# Antibody Fv mutants against a DUF3343 domain-containing protein

Target, a DUF3343 domain-containing protein from a Bacillota bacterium: MPKEHCLLTFASTHAALRSEKLLRQRGVPFLLIPTPREISAGCGLTLRVLCDQVQEVQEILAAAGVSPEGVFTAPEGGAGSLLDKFPLDRDPGR

Starting Fv: VH: QVQLQESGPGLVAPSQSLSITCTVSGFSLDDYGVNWVRQPPGKGLEWLGMIFGDGDTSYNSALKSRLSISKDNSKSQVFLKMNSLHTDDTARYYCARLQRSILAYWGQGTTVTVSS VL: DIVLTQSPASLSASVGETVTITCRASGNIGIMLAWYQQKQGKSPQLLVYYAENLADGVPSRFSGSGSGTQYSLKINSLQPDDFGSYYCQHGRSKITFGGGTKLEIK

Modelled complex:
């Protein structure tokens, strides 16, 4: 069964980067990706999260005064996409 | 380089309180949560609780009444306090960084023995 | 709260054999399961995250699989260095570990 990923778009780069920090602080799985060409958005950065966590993500962001511009189901079939596996980030300097 | 190191009292008497410090480097406590996990001799891993990057906390429900986790971002330290110690609290105590629901970085652990 | 049930609790196997350790979740946790290896006297080390992804430096003879409520860690061509304990882990706002599996090589 394919695992469903959802995309959250933002009106500004500031909102996207603040959202990334908020999710990192809470330990939520996510990736910050370039906004797919198929999606019209206010900035070129998009969060990819598990769809079953979208409500939790929206609650975290709302508590900090951040609203996504849009929420979309991520397209299937990205060849070899890192988004399928949520790779663990490496520390700087390694 | 991400590093975590626990420092604790070694030996503590029953009914007293345990205080352990986790000193971190290579990351900001504002950016990542830190978990406490213990392991009694010969036994499995038991999660105690965590403090998130934003300062919120979460605790093991069975131990919640005895635990307190706090931090000092400016000192890069996370603190575990456990009250009303019993000999069953004898264990190796670890701190570990939370990242995307994963505990990839662990301290070496510090052994605490609860004994008269 | 999610409960993780690991089996077997202990396991003996010879070098070169293939072994499988299982972890069952009390509710649907999707891909949100990790595996750790702990050698005697050492801290746990991440082996697998999100059910099937190998952590950096982990040999390809380790593999994770499963989703929903049933998960497995498979070790092909068992080596002496694989001796130790293995734990599954899940967590979102609270973290839980399985009871562990002690792997003895004989």
């Amino acid at each position: 069964m394919p695992k469903e990923h959802c995309l959250l778009t933002f009106a500004s780069t500031h909102a996207a980067l603040r959202s990334e920090k908020l999710l990192r602080q809470r330990g939520v799985p996510f990736l910050l990706i370039p906004t797919p060409r198929e999606i019209s958005a206010g900035c070129g950065l998009t969060l990819r999260v598990l769809c079953d966590q979208v409500q939790e993500v929206q609650e975290i962001l709302a508590a900090a005064g951040v609203s996504p511009e849009g929420v979309f189901t991520a397209p299937e079939g990205g060849a070899g996409s890192l988004l399928d596996k949520f790779p663990l980030d490496r520390d700087p300097g390694r | 380089q991400v590093q975590l190191q626990e420092s604790g009292p070694g030996l503590v008497a029953p009914s007293q309180s345990l205080s352990i410090t986790c000193t971190v480097s290579g990351f900001s406590l504002d950016d990542y949560g830190v978990n406490w996990v213990r392991q009694p001799p010969g036994k499995g891993l038991e999660w105690l609780g965590m403090i998130f990057g934003d300062g919120d906390t979460s605790y093991n429900s069975a131990l919640k009444s005895r635990l307190s986790i706090s931090k000092d971002n400016s000192k890069s330290q996370v603190f575990l306090k456990m009250n009303s110690l019993h000999t069953d609290d004898t264990a190796r105590y670890y701190c570990a960084r939370l990242q995307r629901s994963i505990l990839a970085y662990w301290g070496q652990g510090t052994t605490v023995t609860v004994s008269s | 709260d999610i409960v993780l049930t690991q089996s077997p609790a202990s396991l003996s196997a010879s070098v070169g054999e293939t072994v499988t350790i299982t972890c069952r979740a009390s509710g649907n946790i999707g891909i949100m399961l990790a595996w750790y290896q702990q050698k005697q006297g050492k801290s746990p080390q991440l082996l697998v995250y999100y059910a099937e992804n190998l952590a950096d430096g982990v040999p390809s003879r380790f593999s994770g699989s499963g989703s929903g409520t049933q998960y497995s860690l498979k070790i092909n061509s068992l080596q002496p260095d694989d001796f130790g304990s293995y734990y599954c882990q899940h967590g979102r706002s609270k973290i839980t570990f399985g009871g562990g599996t002690k792997l003895e090589i004989k």

The site centers on a basic helix end (target Lys21, Arg24, Gln25 and Arg26) and the loop after it (Gly27 to Pro29). At the start, heavy-chain CDR-H1 and CDR-H2 meet the helix with four aspartates, while CDR-H3 lies along the loop and reaches target Leu88. The light chain touches target Leu50, Asp52 and Gln53.

All structures and outcomes here are model predictions, not experimental results. Numbering runs sequentially along each chain. Each mutant is compared with the parent sequence, the best design up to that point.

1. Heavy-chain Ser101Arg is a predicted gain for binding. The CDR-H3 serine offers only a backbone hydrogen bond to target Gly27. Arginine keeps it, lies against target Val28 and Pro29, and forms a salt bridge with Glu56. Its long stem and charged tip probably suit this hydrophobic patch with an acid beyond it. Although light-chain Arg92 loses its contacts, the mutant becomes the parent sequence.

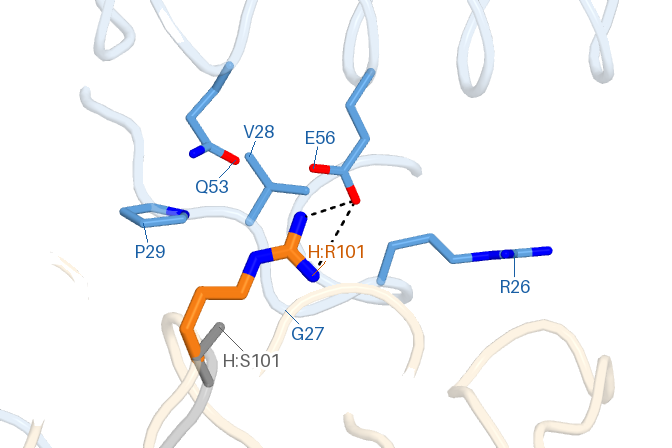
Heavy-chain Ser101Arg beside target Gly27, Val28, Pro29 and Glu56, with the old side chain gray, the new one orange and target residues blue. Here and below, any dashes link polar atoms that lie close in one sampled model; the text goes by what most predictions agree on, which may be fewer bonds.

2. With heavy-chain Phe52Arg, the parent sequence is predicted to remain by far the better binder. The CDR-H2 phenylalanine rests against target Arg26, whereas the mutant cannot be placed reliably on the target. Replacing an aromatic partner for that arginine with another positive charge is a plausible cause.

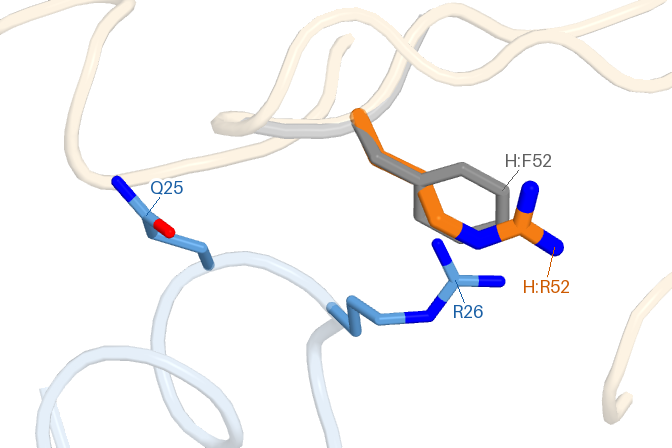
Heavy-chain Phe52Arg near target Gln25 and Arg26.

3. Heavy-chain Ile102Phe + light-chain Tyr50Ser lowers predicted affinity. The CDR-H3 isoleucine touches target Leu88 and the CDR-L2 tyrosine covers target Pro29, but neither replacement holds a stable contact. Heavy-chain Arg100 also loses its backbone bond to target Gly27. Lost hydrophobic packing may explain the drop, with either mutation responsible.

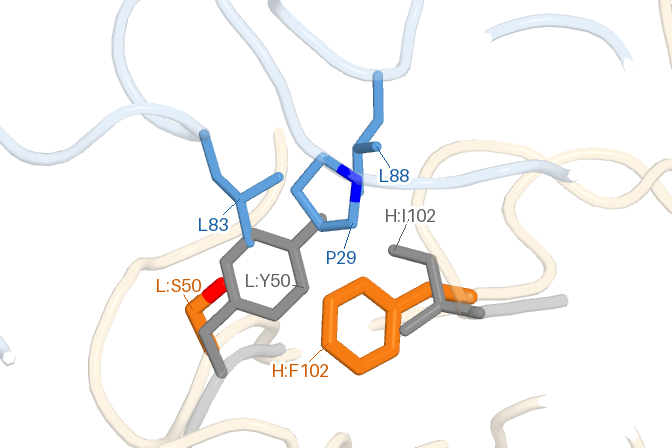
Heavy-chain Ile102Phe + light-chain Tyr50Ser with target Pro29, Leu83 and Leu88.

4. Heavy-chain Asp31Gln + Arg101His is a large predicted loss for binding. In the parent sequence, CDR-H1 Asp31 pairs with target Arg24, and heavy-chain Arg101 with target Glu56. Glutamine is neutral, and histidine is shorter than arginine and mostly uncharged, so both salt bridges are probably forfeited. The mutant has no dependable pose in which to check this.

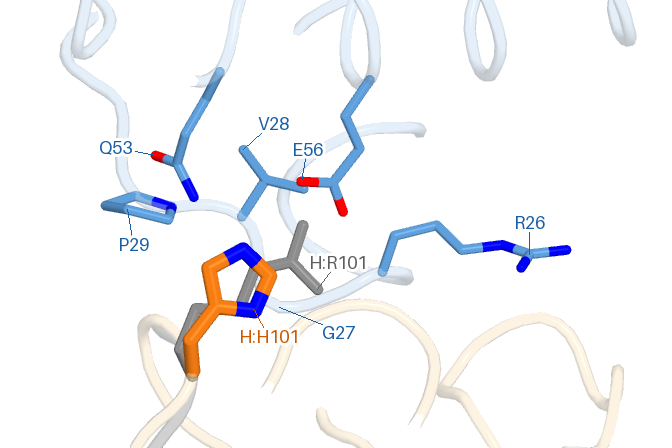
Heavy-chain Arg101His with target Arg26 to Pro29, Gln53 and Glu56.

5. Given heavy-chain Phe52Tyr + Arg101Thr, the parent sequence is expected to bind much better than the mutant. Tyrosine still leans on target Arg26. Threonine keeps the backbone bond to target Gly27 but no longer reaches Val28, Pro29 or Glu56. The contacts point to position 101, although a cost from the tyrosine hydroxyl cannot be excluded.

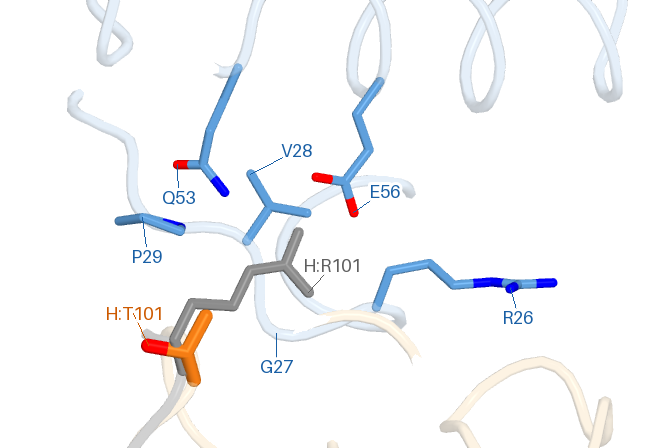
Heavy-chain Arg101Thr with target Gly27, Val28, Pro29 and Glu56.

6. Heavy-chain Asp31Leu + Gly53Asp sharply lowers predicted affinity, leaving the binding position uncertain. Leucine cannot replace the salt bridge to target Arg24. The CDR-H2 glycine bonds backbone to backbone with target Gln25, a close approach that may leave no room for a side chain, even an acidic one.

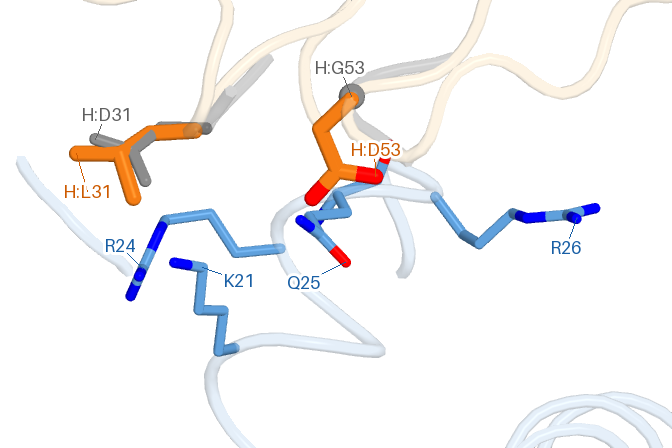
Heavy-chain Asp31Leu + Gly53Asp, laid onto the parent pose, with target Lys21, Arg24, Gln25 and Arg26.

7. Heavy-chain Tyr32His + Asp56Lys is predicted to be about binding-neutral. The CDR-H1 histidine gives up tyrosine's contacts with target Arg24 and Asp91. In CDR-H2, lysine puts a like charge beside target Arg26 in place of a salt bridge. New contacts from heavy-chain Asp30 and Asp54 may compensate, but the tolerance is not fully explained. The parent sequence stays.

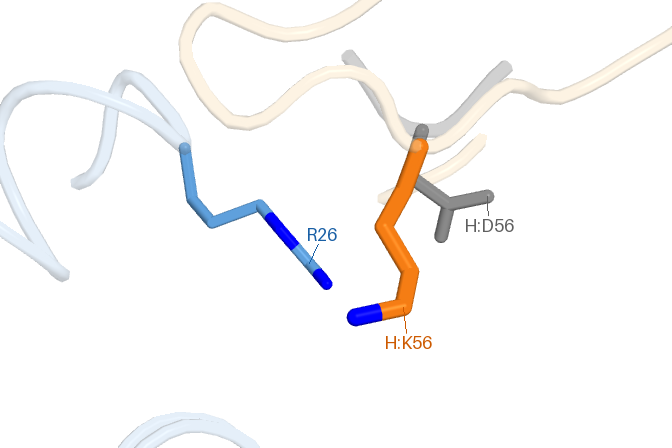
Heavy-chain Asp56Lys beside target Arg26.

8. With heavy-chain Leu98Tyr + Arg100Gln, the parent sequence is predicted to be outperformed. Both positions lie in CDR-H3. Tyrosine sits on target Gly27, as leucine does. Glutamine retains arginine's contacts with target Gly27 and Pro29, and trades those with Pro87 and Pro92 for packing against Phe86 and Leu88. A neutral side chain may suit this hydrophobic surface better, but the two effects cannot be separated. Light-chain Arg92 regains its salt bridge to target Asp52, while heavy-chain Asp31 loses its own to target Arg24. Both mutations carry forward.

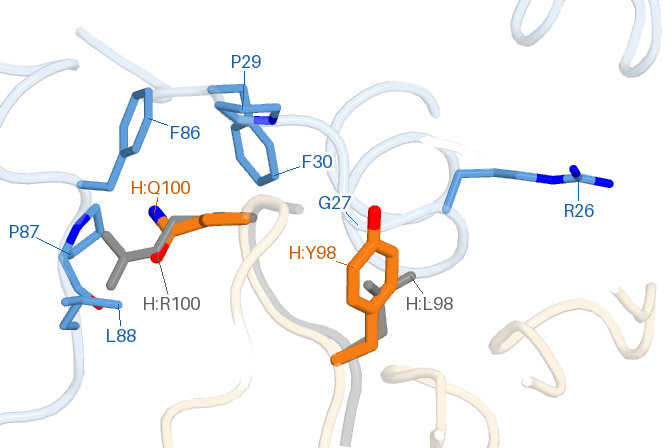
Heavy-chain Leu98Tyr + Arg100Gln with target Gly27, Pro29, Phe86 and Leu88.

9. Heavy-chain Asp56Pro + light-chain Asn53Gly raises predicted affinity. Proline gives up the salt bridge and only grazes target Arg26. In CDR-L2, glycine drops asparagine's contact with target Asp84 and just brushes Leu83. These losses do not explain the gain. The loops may settle more favorably, since heavy-chain Asp54 now packs against target Arg26, heavy-chain Arg101 bonds to target Gln53, and light-chain Ile31 meets target Leu82. The pair joins the parent sequence.

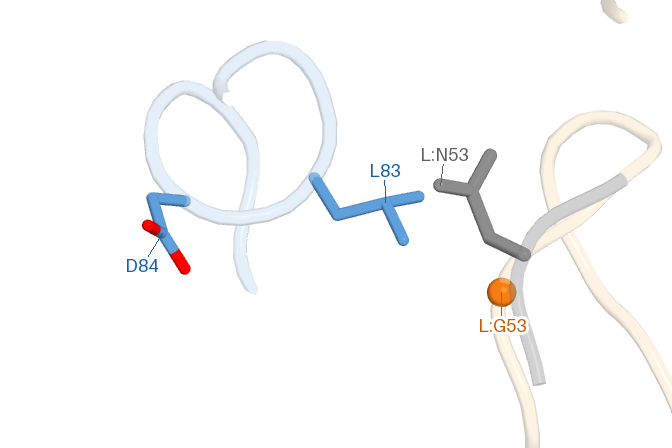
Light-chain Asn53Gly near target Leu83 and Asp84.

10. Heavy-chain Pro56Trp is a predicted loss for binding. Tryptophan makes fuller contact with target Arg26 than proline, yet heavy-chain Tyr32 leaves target Asp89 and light-chain Tyr50 loses its bond to the target Phe86 backbone. The bulky ring may shift the Fv at the expense of these distant contacts.

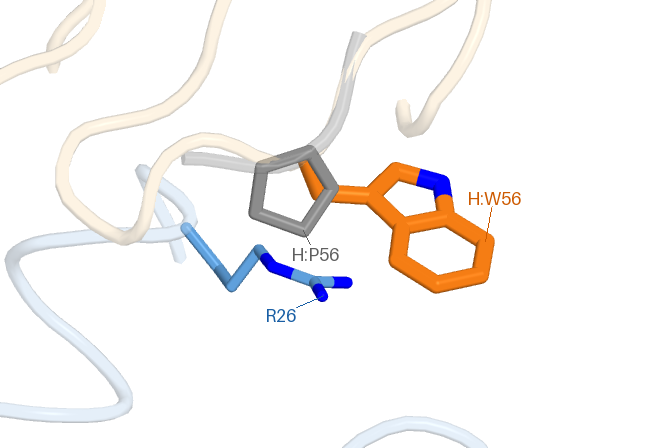
Heavy-chain Pro56Trp beside target Arg26.

11. With heavy-chain Gly26Asn, the parent sequence is expected to be roughly matched as a binder. The CDR-H1 glycine only skims target Pro92 and asparagine finds no lasting partner, so little seems at stake at this edge. Glycine is retained.

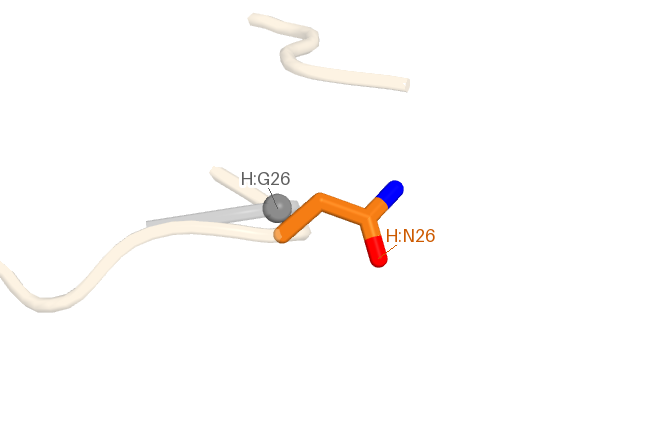
Heavy-chain Gly26Asn, with no target residue close enough to draw.

12. Heavy-chain Tyr98Leu + Arg101Ile lowers predicted affinity. Leucine keeps target Gly27 but loses the contact tyrosine now makes with Arg26. Isoleucine holds target Gly27 and Pro29 but gives up Val28, the Gln53 hydrogen bond and the Glu56 salt bridge. New contacts from light-chain Arg92 apparently fall short of compensating. The result fits a need for reach and charge at heavy-chain position 101, though the leucine may contribute.

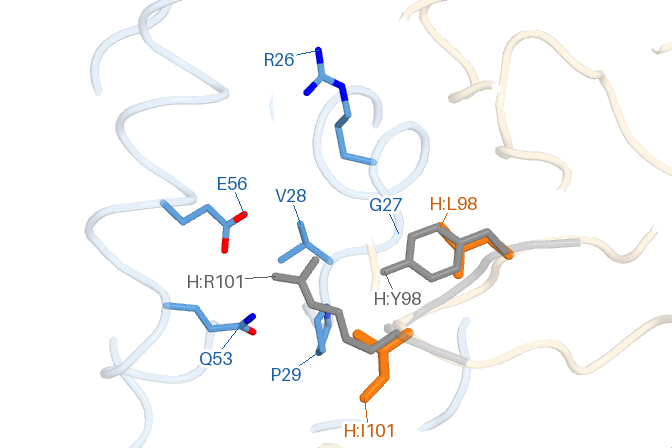
Heavy-chain Tyr98Leu + Arg101Ile with target Arg26 to Pro29, Gln53 and Glu56.

13. Heavy-chain Gly53Arg + light-chain Tyr49Asp is a large predicted loss for binding, and no trustworthy pose emerges. Arginine would add bulk and positive charge where glycine bonds to target Gln25 on the basic helix. Aspartate would replace a framework ring that covers target Leu88 with a charge. Either could be enough.

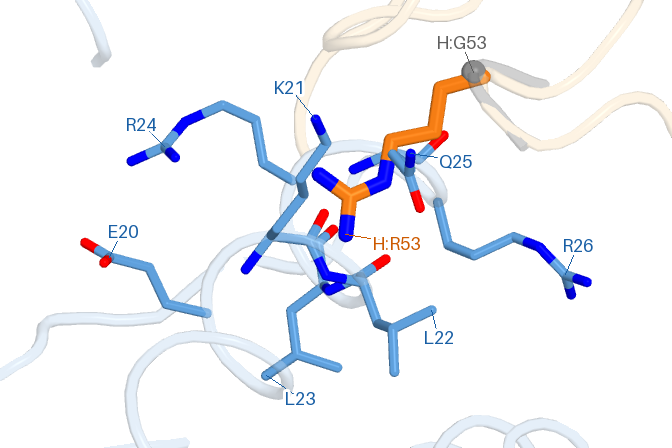
Heavy-chain Gly53Arg, laid onto the parent pose, with target Glu20 to Arg26.

14. Given heavy-chain Tyr98Asp + light-chain Tyr49Leu, the parent sequence is predicted to stay far ahead. Aspartate hardly reaches target Gly27 and makes no salt bridge with Arg26, both of which the tyrosine covers. Leucine contacts target Leu83 instead of Leu88. Heavy-chain Gln100 also loses target Asp89, suggesting that removing the two rings loosens the center of the interface.

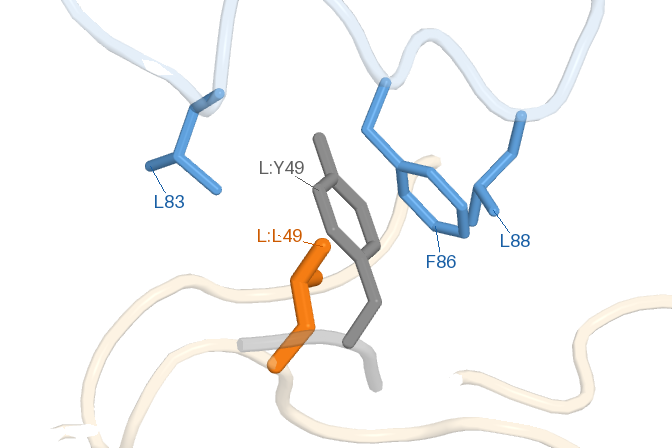
Light-chain Tyr49Leu with target Leu83, Phe86 and Leu88.

15. Heavy-chain Arg97Leu + Tyr105Val keeps predicted affinity about unchanged. These CDR-H3 residues only brush the target's tail, from Asp89 to Asp91. Leucine then grazes target Pro92, and valine makes no consistent contact. Heavy-chain Val2 and Tyr32 pick up target Pro92 while contacts with Asp89 fade, so the tail seems to rearrange at little cost. Neither mutation is kept.

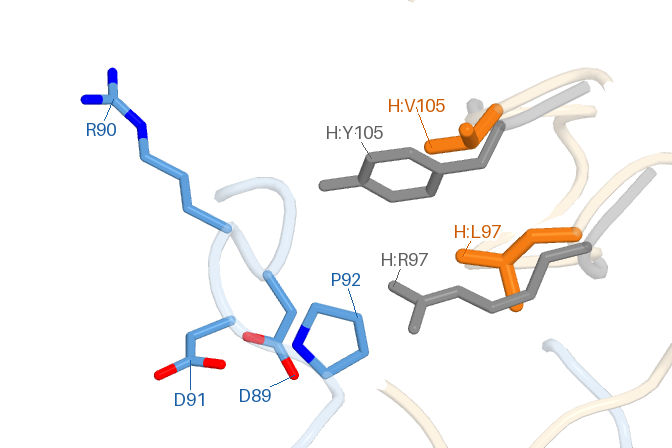
Heavy-chain Arg97Leu + Tyr105Val with target Asp89 to Pro92.

The best design is mutant 9, carrying heavy-chain Asp56Pro + Leu98Tyr + Arg100Gln + Ser101Arg and light-chain Asn53Gly. It is predicted to bind far better than the starting Fv, with a confidently modelled interface.

Final Fv: VH: QVQLQESGPGLVAPSQSLSITCTVSGFSLDDYGVNWVRQPPGKGLEWLGMIFGDGPTSYNSALKSRLSISKDNSKSQVFLKMNSLHTDDTARYYCARYQQRILAYWGQGTTVTVSS VL: DIVLTQSPASLSASVGETVTITCRASGNIGIMLAWYQQKQGKSPQLLVYYAEGLADGVPSRFSGSGSGTQYSLKINSLQPDDFGSYYCQHGRSKITFGGGTKLEIK

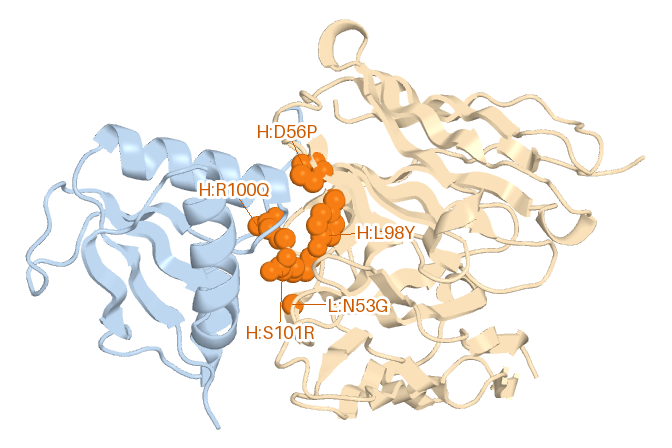
The final complex, with the target pale blue, the binder pale orange and side chains that differ from the start as orange spheres.

The predictions favor a CDR-H3 that bonds to the target Gly27 backbone, with arginine at heavy-chain 101 reaching across target Val28 and Pro29 to Glu56. Tyrosine at heavy-chain 98 and neutral glutamine at 100 are favored as a pair. Target Pro29 and Leu88 appear to want hydrophobic cover, supplied by heavy-chain Ile102 and light-chain Tyr49 and Tyr50, though these are only tested in combinations.

At the basic helix, the favored design keeps heavy-chain Asp30, Asp31 and Asp54, an aromatic Phe52 against target Arg26, and Gly53 against target Gln25. Heavy-chain 56 needs no salt bridge and does better with proline than tryptophan, while heavy-chain 26, 97 and 105 tolerate the changes tried. The predictions argue against arginine at heavy-chain 52 and, less directly, against a side chain at heavy-chain 53, a shorter uncharged residue at heavy-chain 101, or removing the central tyrosines.